Designing a minibinder against 2-amino-4-hydroxy-6-hydroxymethyldihydropteridine diphosphokinase

Target, from Gammaproteobacteria: MKEELARVIKVVVGIGSNIDPDKNIALALDALDMHFQDLRLSPVYESEAIGFAGDAFINLVAAFHTEEPVGAVQRTLKQIEASSGRTGLESKHSGRTLDIDILTYGDVVGEVEGISLPRGEITENAYVLLPLAELEPNERHPALNVSYAELWEKYDRTQQLHRVAFSWRDRTF

Starting binder: RRHRERREEFQEIAEELQGMDEDELREEYRAFRRRRRERRGDGDPFSIFFEDDDEIFERWLFLMRVAYLLLLDLRARAAQ

Backbone model:
Amino acid sequence: MKEELARVIKVVVGIGSNIDPDKNIALALDALDMHFQDLRLSPVYESEAIGFAGDAFINLVAAFHTEEPVGAVQRTLKQIEASSGRTGLESKHSGRTLDIDILTYGDVVGEVEGISLPRGEITENAYVLLPLAELEPNERHPALNVSYAELWEKYDRTQQLHRVAFSWRDRTF
Amino acid sequence: RRHRERREEFQEIAEELQGMDEDELREEYRAFRRRRRERRGDGDPFSIFFEDDDEIFERWLFLMRVAYLLLLDLRARAAQ
């Protein structure tokens, strides 16, 4: 008989939206809470619009636990994204109703099921690193083995971000 | 596991909703809210009947859509 132990893996995702972000982020959080365990949320940030026409992006980082392999997690996130996009078929706007990207899946480093882990945006984009460092200051980047707080301390902070008030159910951020 | 039971409950409800028109969906939504208010737990965050009932309904529909698509994916994987 095969000896099996259920493994609970911590997953960290980046969440973003620039179309109705208060609504679309709340939808994402509802779906993540329905499907995954122990949902924890960072503060929420607004970045200034890039260029002259775009709406500001709203970003946060979320952590949760799962027993599912990373491919199943990815499929769930893609279904959540796709479901948010179908309510605005009439709109020709080029914005993003919802982006949810896996940043880390446990300590995995490398490509697994077509997913590159940890995600490069962690060290490339302030709108990922800042909320991640606030949610998980003492966690270490799996490849660099440096805490997110330390990575943020050394980050070149030319991108402008503002913390914004956000409410979801009985939580205020 | 309460999160697994919650997930399975939503998937069962979502499957029953397929093919319904908006009036039927609003009736099912109201039935869902009544069951939630009758169960012990958090207070009913949807008790504000003056405001945002359409917004709450849209959020419920979104959850049911996600739950249904995940149920279909689960069944497709199980058939292989």
């Amino acid at each position: 008989m095969k000896e099996e132990l259920a493994r609970v893996i911590k997953v960290v995702v980046g969440i973003g939206s620039n179309i109705d972000p208060d609504k679309n982020i709340a939808l994402a959080l509802d779906a993540l809470d329905m499907h995954f365990q122990d949902l924890r949320l960072s503060p929420v940030y607004e970045s200034e619009a890039i260029g002259f026409a775009g709406d500001a992006f709203i970003n946060l980082v979320a952590a949760f636990h799962t027993e599912e392999p990373v491919g199943a997690v990815q499929r769930t996130l893609k279904q959540i994204e796709a479901s948010s996009g179908r309510t605005g078929l009439e709109s020709k706007h080029s914005g993003r109703t919802l982006d949810i990207d896996i940043l880390t899946y446990g300590d995995v480093v490398g490509e697994v099921e077509g997913i590159s882990l940890p995600r490069g945006e962690i060290t490339e984009n302030a709108y990922v690193l800042l909320p991640l460092a606030e949610l998980e200051p003492n966690e270490r980047h799996p490849a660099l083995n440096v805490s997110y707080a330390e990575l943020w301390e050394k980050y070149d902070r030319t991108q402008q971000l503002h913390r914004v008030a956000f409410s979801w159910r009985d939580r205020t951020f | 596991r309460r999160h697994r039971e919650r997930r399975e409950e939503f998937q069962e409800i979502a499957e029953e909703l397929q093919g319904m028109d908006e009036d039927e969906l609003r009736e099912e939504y109201r039935a869902f809210r009544r069951r939630r208010r009758e169960r012990r737990g958090d207070g009913d965050p949807f008790s504000i009947f003056f405001e945002d009932d359409d917004e709450i309904f849209e959020r419920w529909l979104f959850l049911m859509r996600v739950a249904y698509l995940l149920l279909l994916d689960l069944r497709a994987r199980a058939a292989q």

All structures and binding effects described here are computed, not measured.

Problem 1. Binder R6, in helix 1, hydrogen-bonds to the backbone of target D33. What does R6->A do?

Solution. Computed binding goes down. Alanine makes no lasting contact, and binder A67 leaves target M34, although binder R7 gains a salt bridge with target E68. The lost hydrogen bond probably matters. The starting design remains the incumbent.

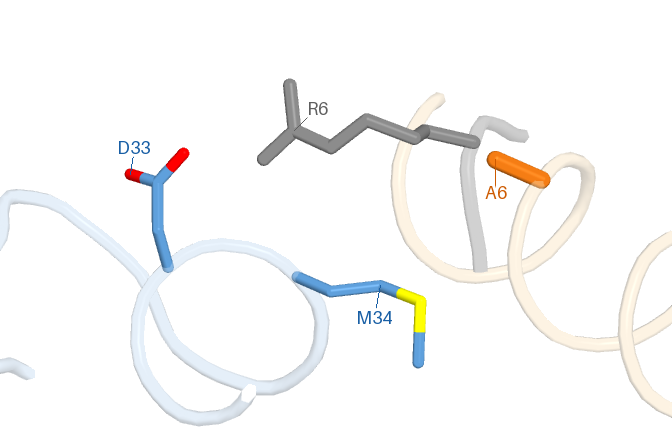
R6->A near target D33 and M34, with the old side chain gray, the new one orange and target residues blue. Each close-up shows one of several predicted models, with close polar atoms joined by dashes; the text goes by what most predictions agree on, which may be fewer bonds.

Problem 2. Binder loop residue I48 has no stable partner, while L70, in helix 3, rests against target H35, T76 and Q79. How do I48->Y and L70->I fare together?

Solution. The modelled interaction gets stronger, and both substitutions enter the incumbent. Y48 lies against target R169 and D170, while I70 keeps target H35 and T76 but gives up Q79. Either the added aromatic surface or the fit of branched isoleucine could be responsible; this round cannot separate them.

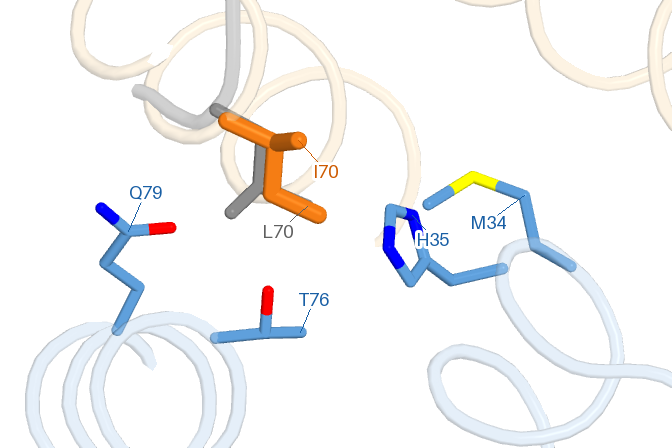
L70->I among target M34, H35, T76 and Q79.

Problem 3. Binder R36, in helix 2, makes no sustained contact with the target. What follows from R36->F?

Solution. The variant is a far poorer predicted binder and cannot be placed reliably on the target. Contacts do not explain this, though trading a charge for a hydrophobic ring might disturb the binder's own fold. R36 stays.

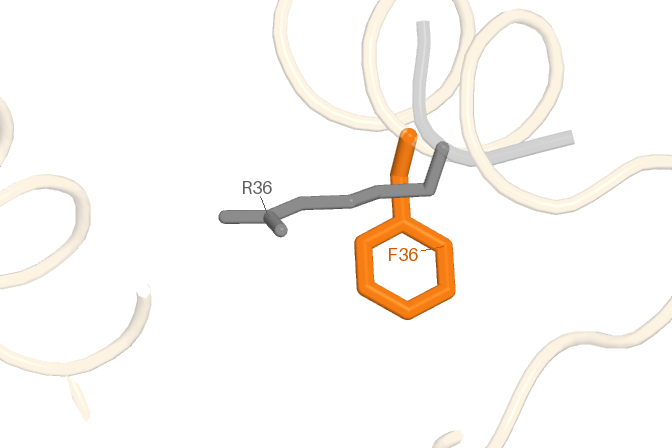
R36->F, with no target residue near enough to draw.

Problem 4. Binder R65, in helix 3, hydrogen-bonds to the backbone of target S83. Does R65->K change anything?

Solution. Computed binding is about level. Lysine touches target S83 without the hydrogen bond, suggesting that this bond adds little. The incumbent keeps R65.

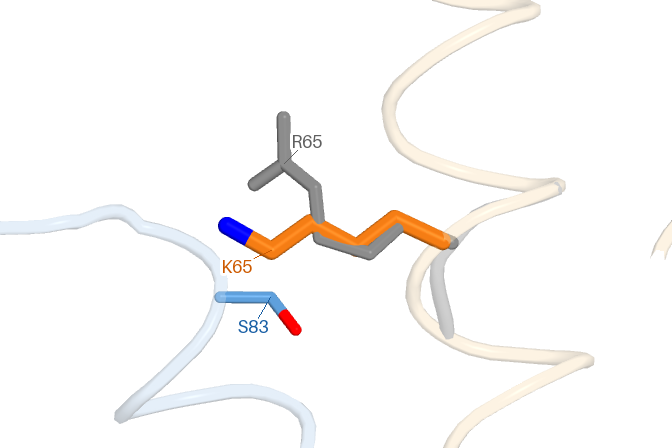
R65->K beside target S83.

Problem 5. In binder helix 3, D73 forms a salt bridge with target R75, and R77 lies against that same arginine despite their like charges. What comes of D73->Y with R77->E?

Solution. This design is expected to be a much weaker binder and is dropped. Y73 touches and hydrogen-bonds to target R75, and E77 forms a salt bridge with it. However, binder L69 loses target Q79, and binder I70 loses target T76. Relocating the acid while adding a bulky ring may pull the helix out of position.

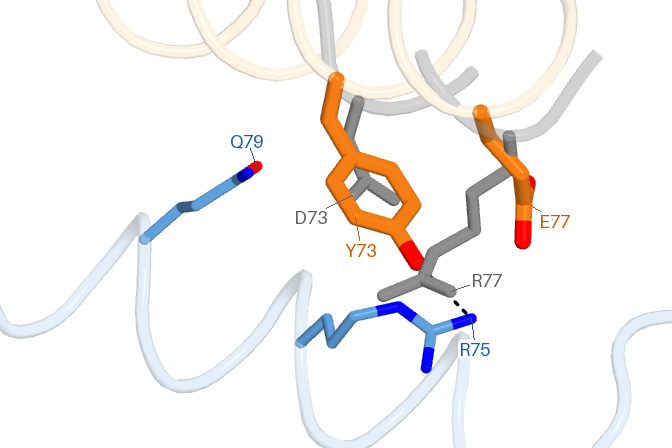
D73->Y and R77->E near target R75 and Q79.

Problem 6. Binder loop residue F49 touches target R169, and V66, in helix 3, nestles among target A31, M34 and I80. What is the effect of F49->A with V66->M?

Solution. The modelled interaction gets weaker, so neither is kept. A49 has no regular partner. M66 meets target Q79 and I80, abandoning A31 and M34, and binder L63 also loses target A31. Methionine may be too long for this hydrophobic site, though the loop substitution could contribute.

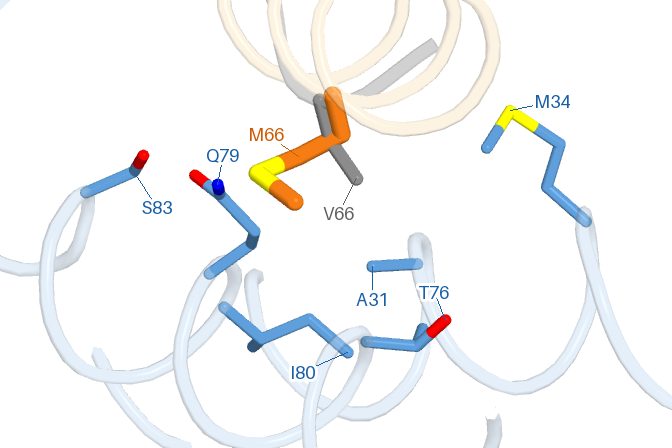
V66->M amid target A31, M34, Q79 and I80.

Problem 7. Binder R65 bonds to the backbone of target S83, and binder L69, a helical turn away, leans on target Q79. How does the pair R65->Q and L69->Q compare with the incumbent?

Solution. They are about equal by the score, and the incumbent stands. Q65 only grazes target S83 and R86, while Q69 maintains contact with target Q79. This polar edge of the site seems to accept an amide as readily as leucine.

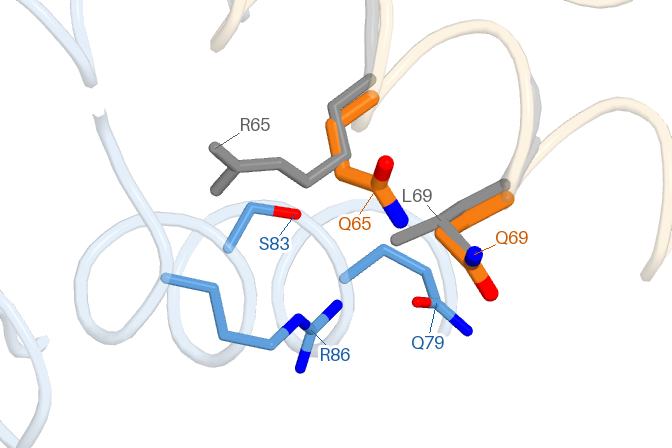
L69->Q and R65->Q alongside target Q79, S83 and R86.

Problem 8. Binder R7, in helix 1, touches target H35 and hydrogen-bonds to its backbone. Binder F62, in helix 3, covers target L27, S83 and S84. What happens with R7->H and F62->T?

Solution. Computed binding goes down, and both are discarded. H7 contacts target M34 and H35 without the hydrogen bond. T62 reaches only target L27, which binder R59 no longer touches. Both shorter side chains give up interactions, so either could account for the decline.

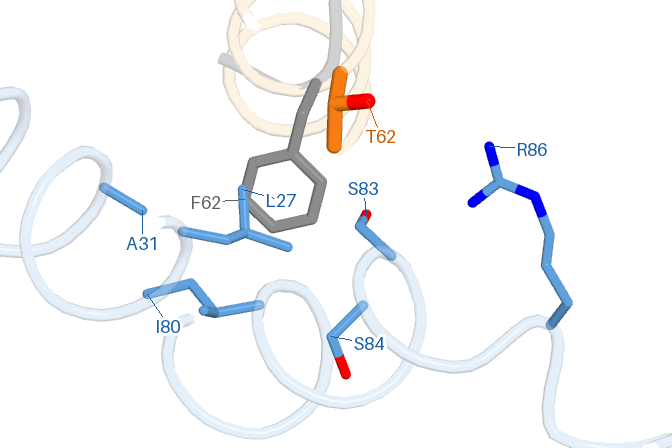
F62->T facing target L27, S83 and S84.

Problem 9. Binder I70 sits against target H35 and T76. Where does I70->F lead?

Solution. The result is inferior by the score, so I70 remains. F70 holds target H35 but not T76, and binder L63 loses target A31, although binder R77 gains a salt bridge with target E68. Shape appears to count for more here than hydrophobic bulk.

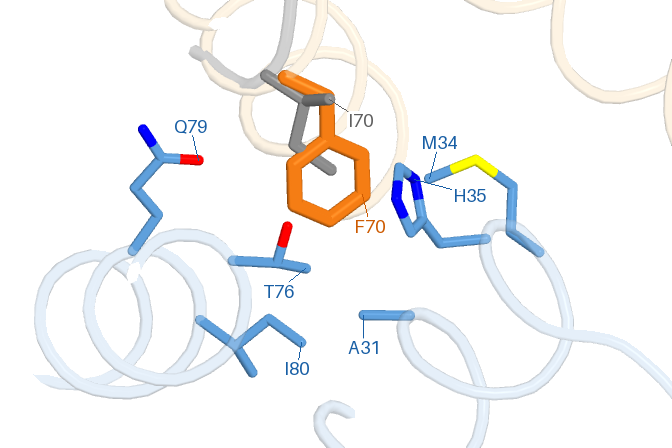
I70->F near target M34, H35, T76 and I80.

Problem 10. Binder Y48 contacts target R169 and D170, and binder F62 spans target L27, S83 and S84. What do Y48->F and F62->N do together?

Solution. The modelled interaction is essentially unchanged, and neither is adopted. F48 retains target D170, while N62 touches target L27 and hydrogen-bonds to S83. That bond may compensate for the ring's lost packing.

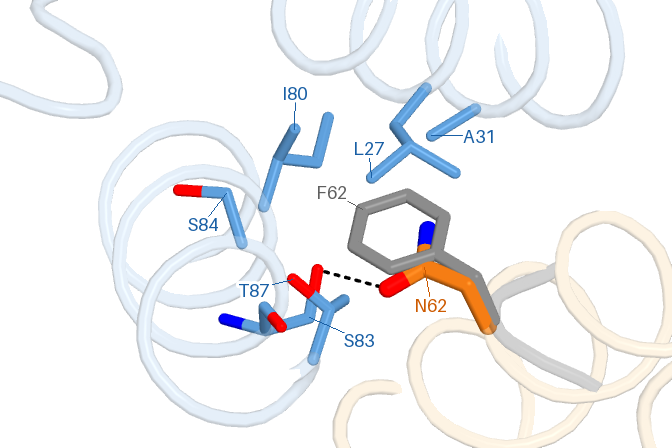
F62->N with target L27, I80, S83 and S84.

Problem 11. Binder R59, in helix 3, lies along target L27 and forms a salt bridge with target D30, close to the like charge of target R169. How does R59->H turn out?

Solution. It gives a poorer predicted binder, and R59 is retained. H59 touches target L27 and D30 and hydrogen-bonds to the latter. Binder Y48 also bonds to target D30, and binder F46 meets target R169. These additions apparently cannot replace the salt bridge, which a mostly neutral histidine is ill suited to make.

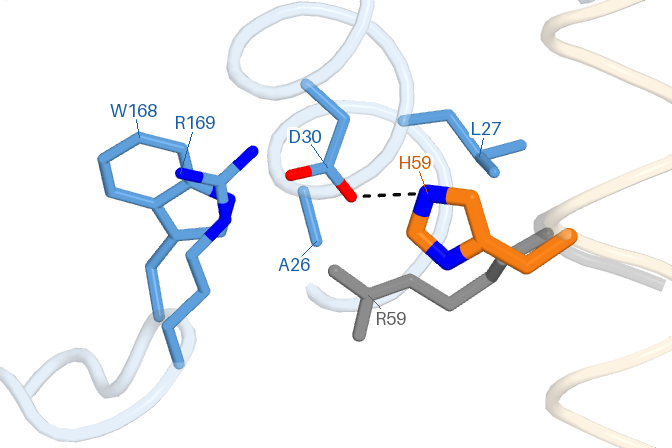
R59->H beside target L27, D30 and R169.

Problem 12. Binder F62 covers target L27, S83 and S84, while binder D73 pairs with target R75. What results from F62->S with D73->N?

Solution. A weaker binder is expected, so the incumbent holds. S62 merely brushes target L27, and N73 touches target Q79 instead of forming the salt bridge. Binder R59 loses target L27, and binder R7 shifts its hydrogen bond from the backbone of target H35 to its side chain. Lost packing, lost charge or both may be the cause.

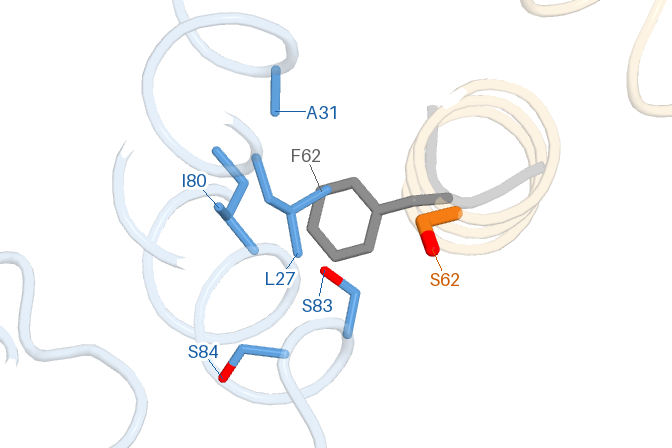
F62->S opposite target L27, S83 and S84.

Problem 13. In the binder's loop, F46 rests on target D30 and F49 on target R169. How do F46->L and F49->K affect the design?

Solution. Computed binding hardly moves, and the incumbent is unchanged. L46 has no consistent contact, K49 skims target R169 and D170, and binder Y48 gains a hydrogen bond to target D30. These rings seem dispensable, which points tentatively to V66->M as the trouble in round 6.

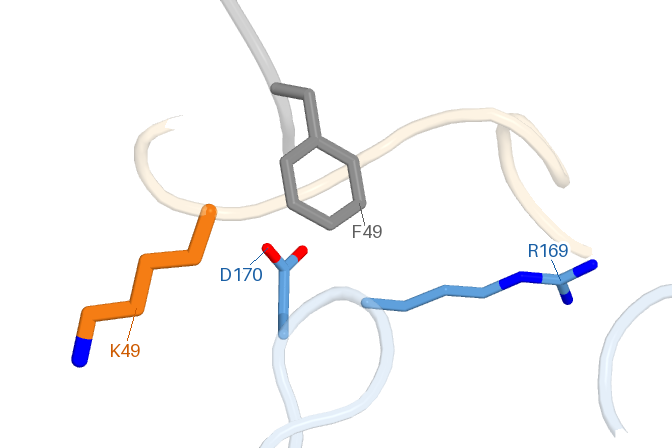
F49->K near target R169 and D170, with the old binder overlaid on the new pose.

Problem 14. Binder Y48 lies against target R169 and D170. What happens when Y48->I restores the starting residue?

Solution. Predicted binding stays much the same, although I48 makes no persistent contact. Because this variant differs from the start only by L70->I, that substitution probably supplies the gain in round 2. The incumbent keeps Y48.

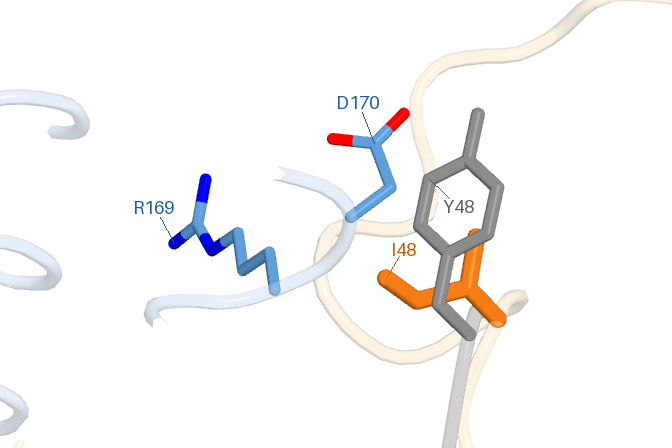
Y48->I next to target R169 and D170.

Problem 15. Binder loop residue S47 has no settled contact with the target. What does S47->K bring?

Solution. Computed binding goes up, and this design becomes the incumbent. K47 has no settled contact either, and binder Y48 loses target R169, so the contacts leave the gain unexplained. A change in loop shape or overall charge is possible.

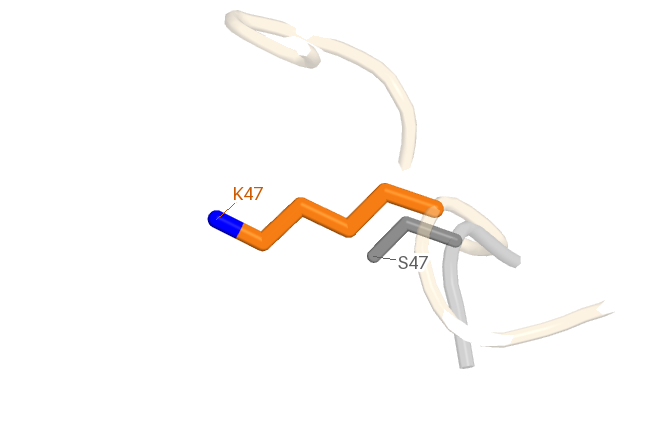
S47->K, with no target residue within drawing range.

The best design carries S47->K, I48->Y and L70->I, and is a far better predicted binder than the start: RRHRERREEFQEIAEELQGMDEDELREEYRAFRRRRRERRGDGDPFKYFFEDDDEIFERWLFLMRVAYLILLDLRARAAQ

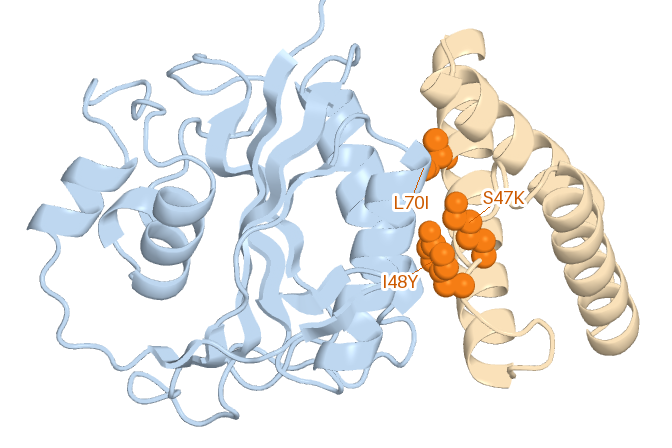
The final complex, with the target pale blue, the binder pale orange and the side chains of S47->K, I48->Y and L70->I as orange spheres.

The predictions favor a binder whose helix 3 lays hydrophobic side chains, F62, L63, V66, A67 and I70, across target L27, A31, M34, H35, T76 and I80. Isoleucine is preferred at binder position 70 over phenylalanine and probably leucine, and compact valine appears to suit 66. Position 62 seems to need a side chain that reaches target S83, by ring packing or a hydrogen bond, although the evidence for 62 and 66 comes from paired substitutions.

Around this core, the predictions favor binder R6 at target D33, binder R59 at target D30 and, less certainly, binder R7 at target H35 and binder D73 at target R75. Binder positions 46, 48, 49, 65 and 69 tolerate some variation, and lysine is favored at 47. They argue against extra bulk at binder 66 or 70, removing those polar anchors, combining Y73 with E77, and phenylalanine at 36.